A glutamate on a helix near the C-terminus of the target, a YdhG-like domain-containing protein, is the landmark of this site. A histidine and an aspartate sit beside it, and a neighboring helix and loop add further acidic groups. The binder is a nanobody. All structures and binding outcomes here are predicted by computer, not measured.

Target sequence: MKPNFLTFNGAVPRSPAIDAWFHQHPGELGAIAREWFEVMRAAGDEVLELLHDGCPVACFGDAPFGYVNVFTSHVNVGFFHGASLRDPAHLLQGDGRFMRHVKLKAGSPVNSAALAHLIEDAYAHIKSRVEHG

Starting nanobody: QVQLQESGGGLVQAGGSLRLSCAASGYISSRYARGWYRQAPGKEREFVAAIVGDTTTIYADSVKGRFTISRDNAKNTVYLQMNSLKPEDTAVYYCAAGGLRPERPAYWGQGTQVTVSS

Here is the predicted structure of the unmutated complex.
């Protein structure tokens, strides 16, 4: 039976390509992206990762739940199934059918607990979908 | 088996400070967030602060700027420095490992009482 959700082949426990990606993004925005990707890595016991479409991606098995990307003036913390997540702090942006993101700028405050909770929820959501069909 | 043990709780006047410690016995995966939660009478247990990896810290808005989480890897110990304490900070404080919400951690301490008098 085919899964009803996006999957990527090749996720691993620790990707050298992601380590290299962070070295290629020094400065404040790269540090923000690295810190939030560490939160994705810590979202659960079974997080895997890969570099996909030029971004660090976090997965449960082959199923992605989160990514980070660095732009000229901000970092996106992205959620492949963001439309399905509860968002009581109203952090999520975007109009896509499934994907949402949170835009972070250097020096701007963020509700860090709410964003960390979104990341943990994204992991739990995809894990439940994978394990229960 | 991992055991978490809190210490440093007590009674303090409003505006005062306390430092809580959480020592762990045994191995905790480096992927686990280490953190603090609290439960006031009649309320649900709530997230206070966590440290992820070596330097990434996360705080509830109600404590940001007043509380600081840190770790000493050599002692396998996590600290919560609580400054500018308010009566509403009165709670049992629990240390935990392996999650960022009250229902997620794999390991819990037994709790330490913090009471802030007006």
């Amino acid at each position: 039976m085919k899964p009803n959700f996006l999957t990527f082949n090749g996720a691993v426990p620790r990707s050298p390509a992601i380590d290299a990606w962070f070295h290629q993004h020094p400065g404040e925005l790269g540090a923000i992206a690295r810190e939030w990707f560490e939160v994705m890595r810590a979202a659960g016991d079974e997080v895997l990762e890969l570099l996909h479409d030029g971004c660090p991606v976090a997965c449960f098995g082959d199923a992605p739940f989160g990514y980070v990307n660095v732009f000229t003036s901000h970092v996106n913390v992205g959620f492949f199934h963001g439309a399905s997540l509860r968002d009581p702090a109203h952090l999520l942006q975007g109009d896509g059918r499934f994907m949402r993101h949170v835009k972070l700028k250097a020096g701007s405050p963020v509700n860090s607990a709410a964003l960390a909770h979104l990341i943990e929820d994204a992991y739990a959501h995809i894990k439940s979908r994978v394990e229960h069909g | 088996q991992v055991q978490l043990q809190e210490s440093g709780g007590g009674l303090v006047q409003a505006g005062g400070s306390l430092r809580l410690s959480c020592a762990a016995s045994g191995y905790i995966s480096s992927r686990y967030a280490r953190g603090w939660y609290r439960q006031a009478p009649g309320k649900e247990r709530e997230f206070v602060a966590a440290i992820v990896g070596d330097t990434t810290t996360i705080y509830a808005d109600s404590v940001k700027g007043r509380f600081t989480i840190s770790r000493d890897n050599a002692k396998n110990t996590v600290y919560l420095q609580m400054n500018s304490l308010k009566p509403e900070d009165t709670a049992v404080y629990y240390c935990a490992a392996g999650g960022l919400r009250p229902e997620r951690p794999a390991y819990w301490g037994q709790g330490t009482q913090v009471t802030v008098s007006s």

Numbering is sequential along each chain, without an antibody scheme. The landmark is target Glu120, which the nanobody meets with CDR3. Each variant is built on, and compared with, the best design so far, called the parent. Substitutions are always in the binder.

We begin with tyrosine 32 to histidine and arginine 101 to tyrosine. In CDR1, Tyr32 hydrogen-bonds to and rests against target Asp45. In CDR3, Arg101 lies on target His117, forms a salt bridge with Asp121 and hydrogen-bonds through its backbone to Glu120. The mutant should bind less avidly than the parent. No reliable pose emerges, and either substitution could be responsible.

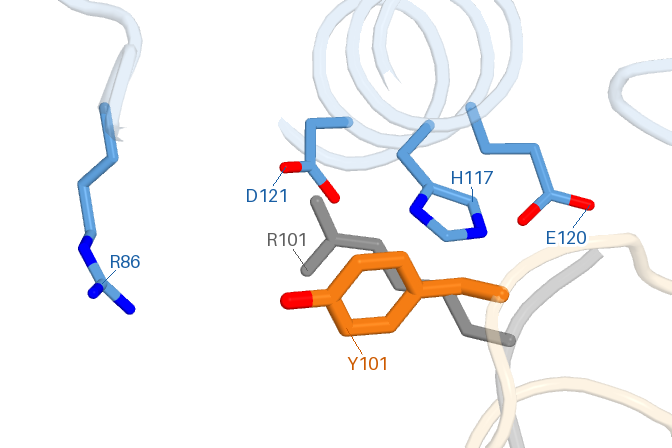
Arginine 101 to tyrosine near target Arg86, His117, Glu120 and Asp121, with the old side chain gray, the new one orange and target residues blue. Only one of the repeated predictions is pictured each time, with dashes for its possible hydrogen bonds; the text goes by what most predictions agree on, which may be fewer bonds.

Next, tyrosine 32 to lysine alone replaces the ring that contacts target Asp45. The predicted binding outlook is positive. Lys32 forms a salt bridge with Asp45, and this charge pairing plausibly outweighs a new close approach between binder Arg31 and the like-charged target Arg41. This variant becomes the parent.

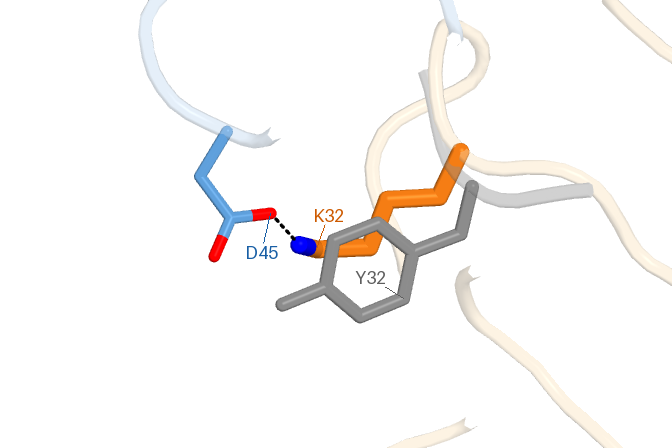
Tyrosine 32 to lysine beside target Asp45.

Now take arginine 101 to tyrosine by itself, at the residue touching target His117 and paired with Asp121. It leaves the nanobody a much weaker binder in the model, with no dependable pose. In this parent, a neutral ring apparently cannot make up for the salt bridge.

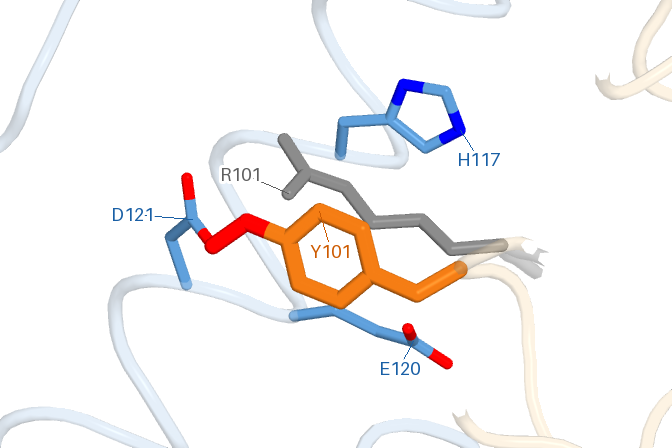
Arginine 101 to tyrosine near target His117, Glu120 and Asp121.

Arginine 104 to tyrosine changes another CDR3 residue that forms a salt bridge with target Asp121. In silico, affinity declines sharply relative to the parent. The complex is too uncertain to read, but lost charge pairing is a reasonable suspect in this version of the loop.

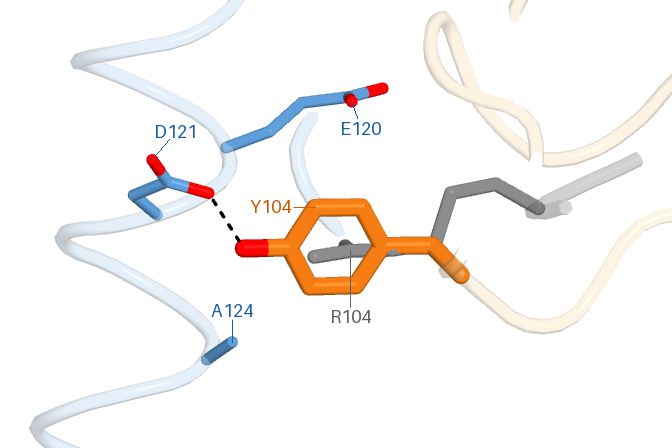
Arginine 104 to tyrosine near target Glu120, Asp121 and Ala124.

Glycine 99 to arginine puts a long, positive side chain where CDR3 only grazes target Glu120. Predicted binding goes far down, and the model settles on no pose. Nearby acids are evidently not enough: the loop, as it stands, may not accommodate the added bulk or charge.

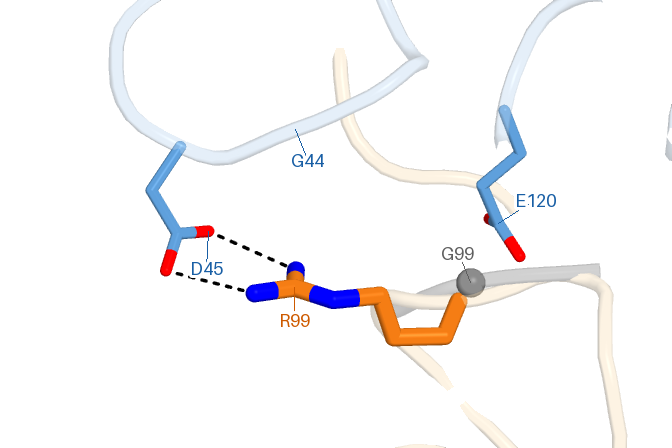
Glycine 99 to arginine near target Gly44, Asp45 and Glu120.

The next variant combines arginine 31 to serine, alanine 33 to threonine, valine 52 to leucine and arginine 104 to isoleucine. Arg31 hydrogen-bonds to the backbone of target Pro13 and Val47, lies against Arg41 and pairs with Glu49. Ala33 brushes target Ala42, Val52 in CDR2 rests on Glu38 and Ala42, and Arg104 pairs with Asp121. This mutant should bind far less avidly than the parent. Without a trustworthy pose, we cannot apportion the blame.

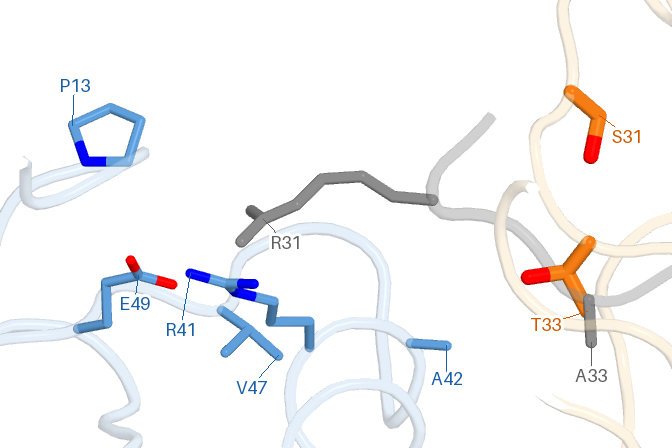
Arginine 31 to serine and alanine 33 to threonine, overlaid on the parent's pose, near target Pro13, Arg41, Ala42, Val47 and Glu49.

Leucine 100 to lysine alters a CDR3 residue that leans on target Glu120 and makes backbone hydrogen bonds to His117 and Glu120. The computed outlook is strongly negative, and no convincing complex forms. Despite the adjacent glutamate, this position probably needs nonpolar packing, which a charged tip would disturb.

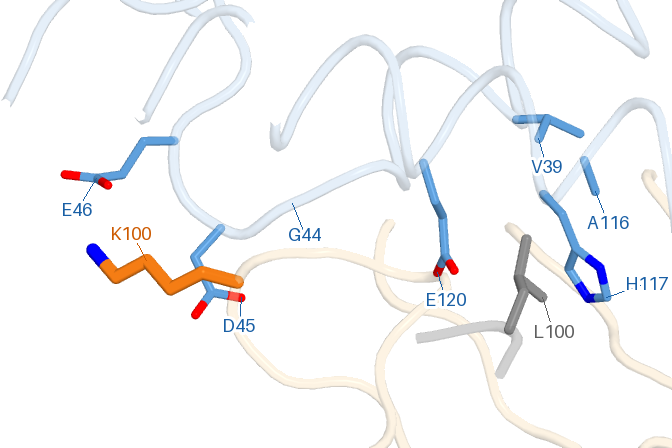
Leucine 100 to lysine, overlaid on the parent's pose, near target Val39, Ala116, His117 and Glu120.

Threonine 56 to asparagine is paired with arginine 104 to tyrosine. Thr56 in CDR2 rests on target Glu35, while Arg104 pairs with Asp121. The combination leaves a much weaker predicted binder, with no reliable pose. Tyr104 alone does similar damage, so we learn little about Asn56.

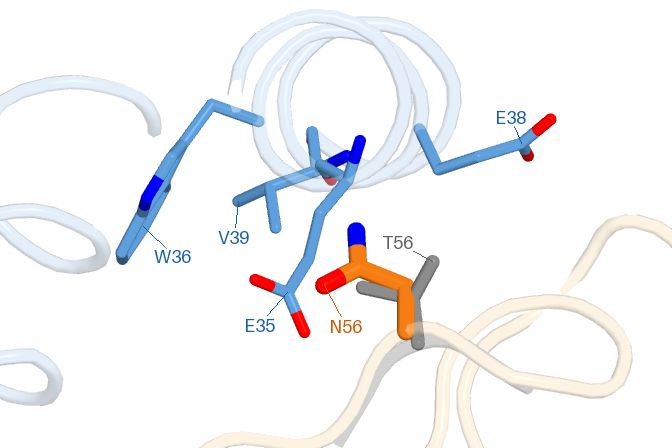
Threonine 56 to asparagine, overlaid on the parent's pose, near target Glu35, Trp36, Glu38 and Val39.

Arginine 104 to alanine cuts the partner of target Asp121 down to a methyl group. Modelled affinity declines relative to the parent, and the pose is again uncertain. Since alanine adds no bulk, the result suggests that the arginine itself contributes here.

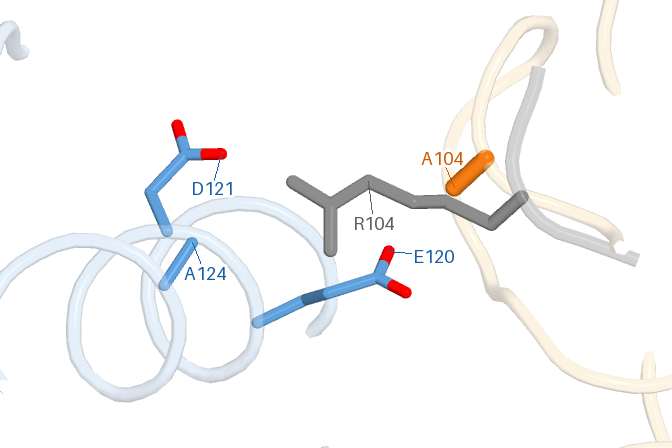
Arginine 104 to alanine near target Glu120, Asp121 and Ala124.

Now glycine 99 to arginine and arginine 104 to tyrosine come together, at the positions that graze target Glu120 and pair with Asp121, respectively. Predicted binding goes up. Arg99 lies against Glu120, while Tyr104 covers Glu120 and Ala124 and hydrogen-bonds to Asp121. Binder Arg101 also settles against Asp121, although binder Ile58 loses target Val39 and Ala116, and binder Lys64 loses a hydrogen bond to the backbone of target Val110.

Each substitution alone is very unfavorable, so the gain belongs to the pair. Perhaps moving the arginine preserves the loop's net charge while freeing position 104 for a ring. Both are carried forward.

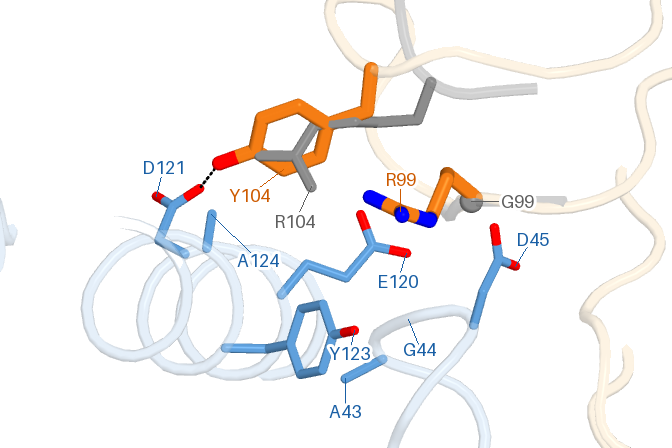
Glycine 99 to arginine and arginine 104 to tyrosine near target Asp45, Glu120, Asp121 and Ala124.

Consider tyrosine 59 to threonine with tyrosine 104 to isoleucine. Tyr59 in CDR2 only skims target Ser112 and Ala113, whereas Tyr104 covers Glu120 and Ala124 and hydrogen-bonds to Asp121. The mutant should bind much less avidly than the parent. It yields no dependable pose. Isoleucine lacks both ring and hydroxyl, making it the likelier cause, though it is not isolated.

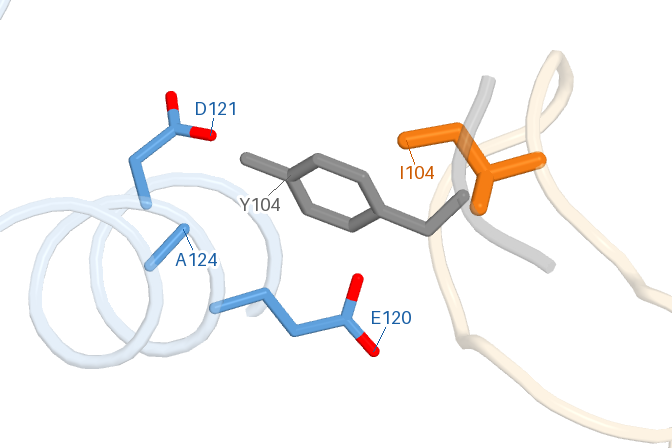
Tyrosine 104 to isoleucine near target Glu120, Asp121 and Ala124.

Another variant joins arginine 31 to tyrosine, threonine 56 to methionine, arginine 99 to tyrosine and arginine 101 to lysine. Arg31 contacts target Pro13 and Arg41, Thr56 touches Glu35, and Arg99 lies on Glu120. Arg101 engages target His117, Glu120 and Asp121, close to the like-charged Arg86. The predicted outlook is strongly negative, with no settled pose. Losing Arg99 may undo its partnership with Tyr104, but the other changes cloud that reading.

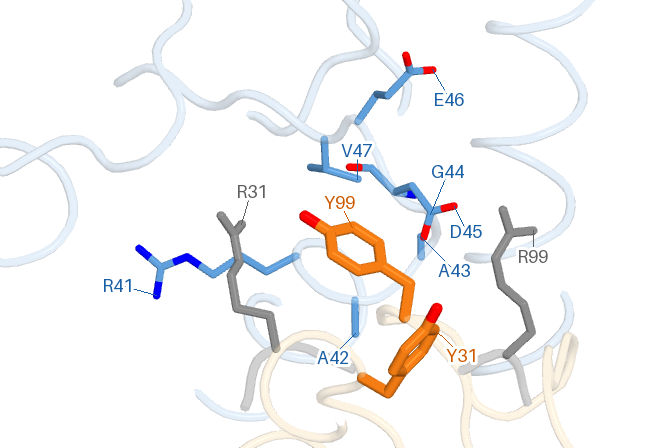
Arginine 99 to tyrosine and arginine 31 to tyrosine, overlaid on the parent's pose, near target Arg41, Ala43, Gly44 and Asp45.

Next come serine 29 to phenylalanine, threonine 56 to valine, glutamate 103 to aspartate and tyrosine 104 to arginine. Ser29 and Glu103 have no steady target contact, Thr56 rests on target Glu35, and Tyr104 engages Glu120, Asp121 and Ala124. These leave a much weaker binder in the model. Phe29 brushes target Asp45, Val56 touches Glu35 and Glu38, Asp103 stays unengaged, and Arg104 regains its salt bridge with Asp121. The lost ring packing may matter, and arginine at both 99 and 104 also fares badly in the earlier variant, but no single cause is established.

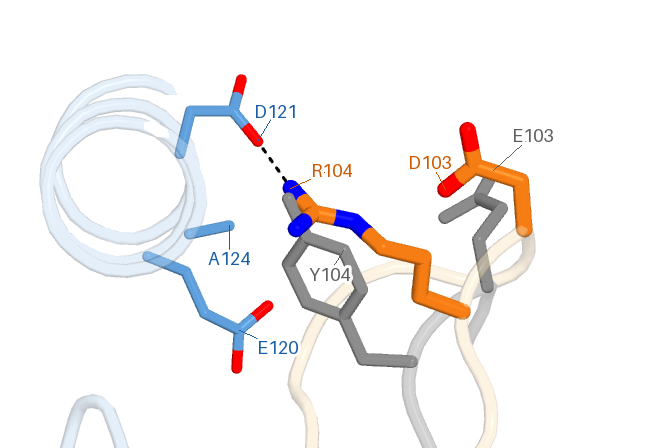
Tyrosine 104 to arginine and glutamate 103 to aspartate near target Glu120, Asp121 and Ala124.

Valine 52 to isoleucine accompanies leucine 100 to arginine. Val52 rests on target Glu38, and Leu100 sits against Ala116 and Glu120, hydrogen-bonding to the latter through its backbone. In silico, affinity falls far below the parent's. No reliable pose appears. This echoes lysine at position 100, although Ile52 may contribute.

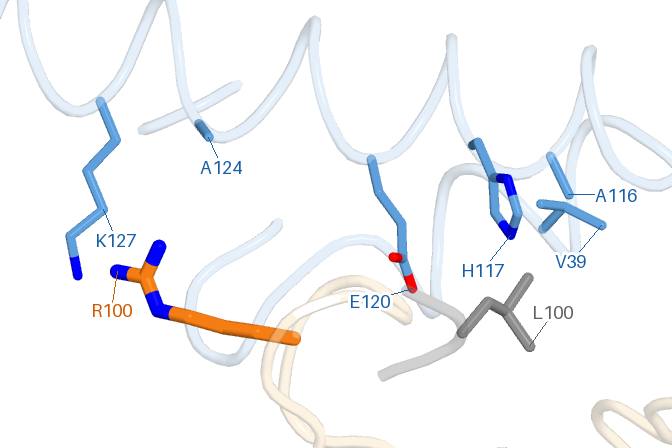
Leucine 100 to arginine, overlaid on the parent's pose, near target Val39, Ala116, His117 and Glu120.

Leucine 100 to isoleucine moves the branch point of the side chain lying on target Ala116 and Glu120. Predicted binding goes up. Ile100 keeps those contacts and the backbone hydrogen bond. Binder Arg99 gains a hydrogen bond to the backbone of target Ala43, and binder Arg31 withdraws from target Arg41. Branching nearer the backbone may subtly reposition the loop. This variant becomes the parent.

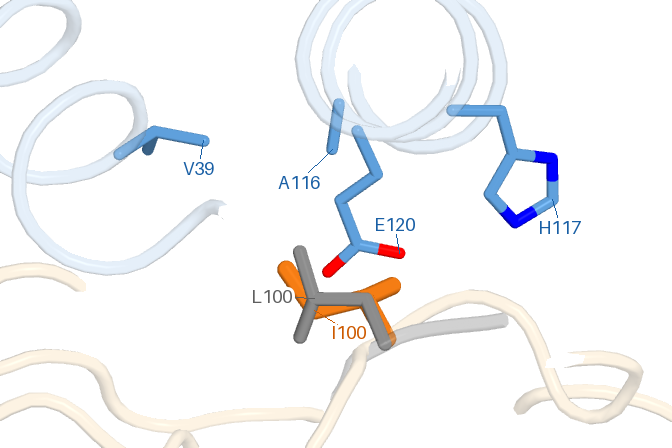
Leucine 100 to isoleucine near target Val39, Ala116, His117 and Glu120.

Now combine serine 29 to aspartate, arginine 101 to tyrosine, proline 102 to glutamate and proline 105 to valine. Of the old residues, only Arg101 steadily touches the target, at His117, Glu120 and Asp121, the last through a salt bridge. The mutant should bind more avidly than the parent, and is kept.

Tyr101 lies against target Arg86, His117 and Asp121 and retains the backbone hydrogen bond to Glu120. The other new residues make no steady contact. Binder Tyr104 now also packs against Asp121, while binder Arg31 loses its hydrogen bonds to the target backbone and Lys32 its salt bridge with target Asp45. Tyr101 is unfavorable in earlier parents, so the remodelled loop may be what accommodates it. No substitution can take the credit alone.

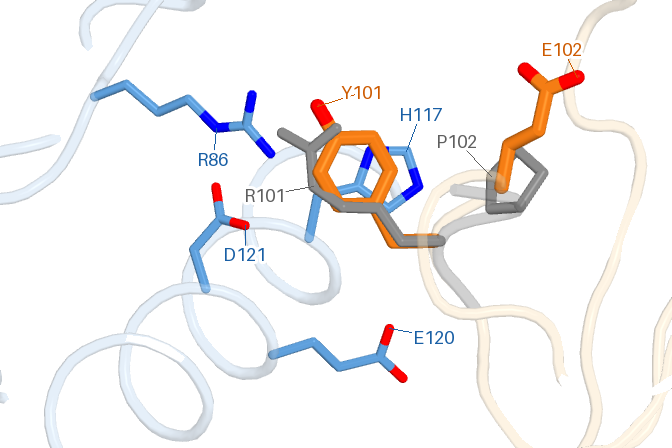
Arginine 101 to tyrosine and proline 102 to glutamate near target Arg86, His117, Glu120 and Asp121.

This is the best design overall, with a confidently modelled interface and predicted binding far better than at the start. It carries Asp29, Lys32, Arg99, Ile100, Tyr101, Glu102, Tyr104 and Val105.

Final nanobody: QVQLQESGGGLVQAGGSLRLSCAASGYIDSRKARGWYRQAPGKEREFVAAIVGDTTTIYADSVKGRFTISRDNAKNTVYLQMNSLKPEDTAVYYCAAGRIYEEYVAYWGQGTQVTVSS

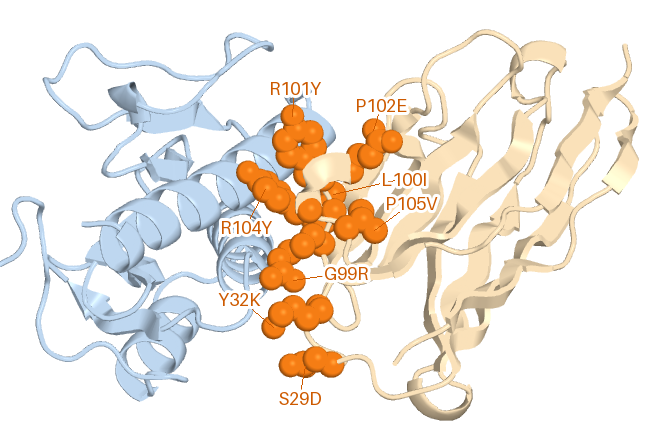
The whole final complex, with the target pale blue, the binder pale orange and side chains that differ from the start as orange spheres.

For this target, the predictions favor a CDR3 built around target Glu120. Binder position 100 suits a branched nonpolar residue, preferably isoleucine, against target Ala116 and Glu120. Arginine at 99, which ends up paired with target Asp45, works together with tyrosine at 104, which covers Glu120, Asp121 and Ala124. Tyrosine at 101 fits against target Arg86, His117 and Asp121 in the remodelled loop, where binder Glu103 also pairs with Arg86.

Outside CDR3, lysine is favored at 32, finally contacting target Ala42 and the Gly44 backbone. Binder Phe47, Thr56 and Ile58 supply packing on target Ala113, Glu35, and Trp36 with Ser112, respectively, though none is varied alone.

The predictions argue against positive charge at 100, small or aliphatic residues at 104, introducing Arg99 or Tyr104 without the other, and putting Tyr101 into the original loop. Although the site is acidic, the models reward charge only where the surrounding loop suits it.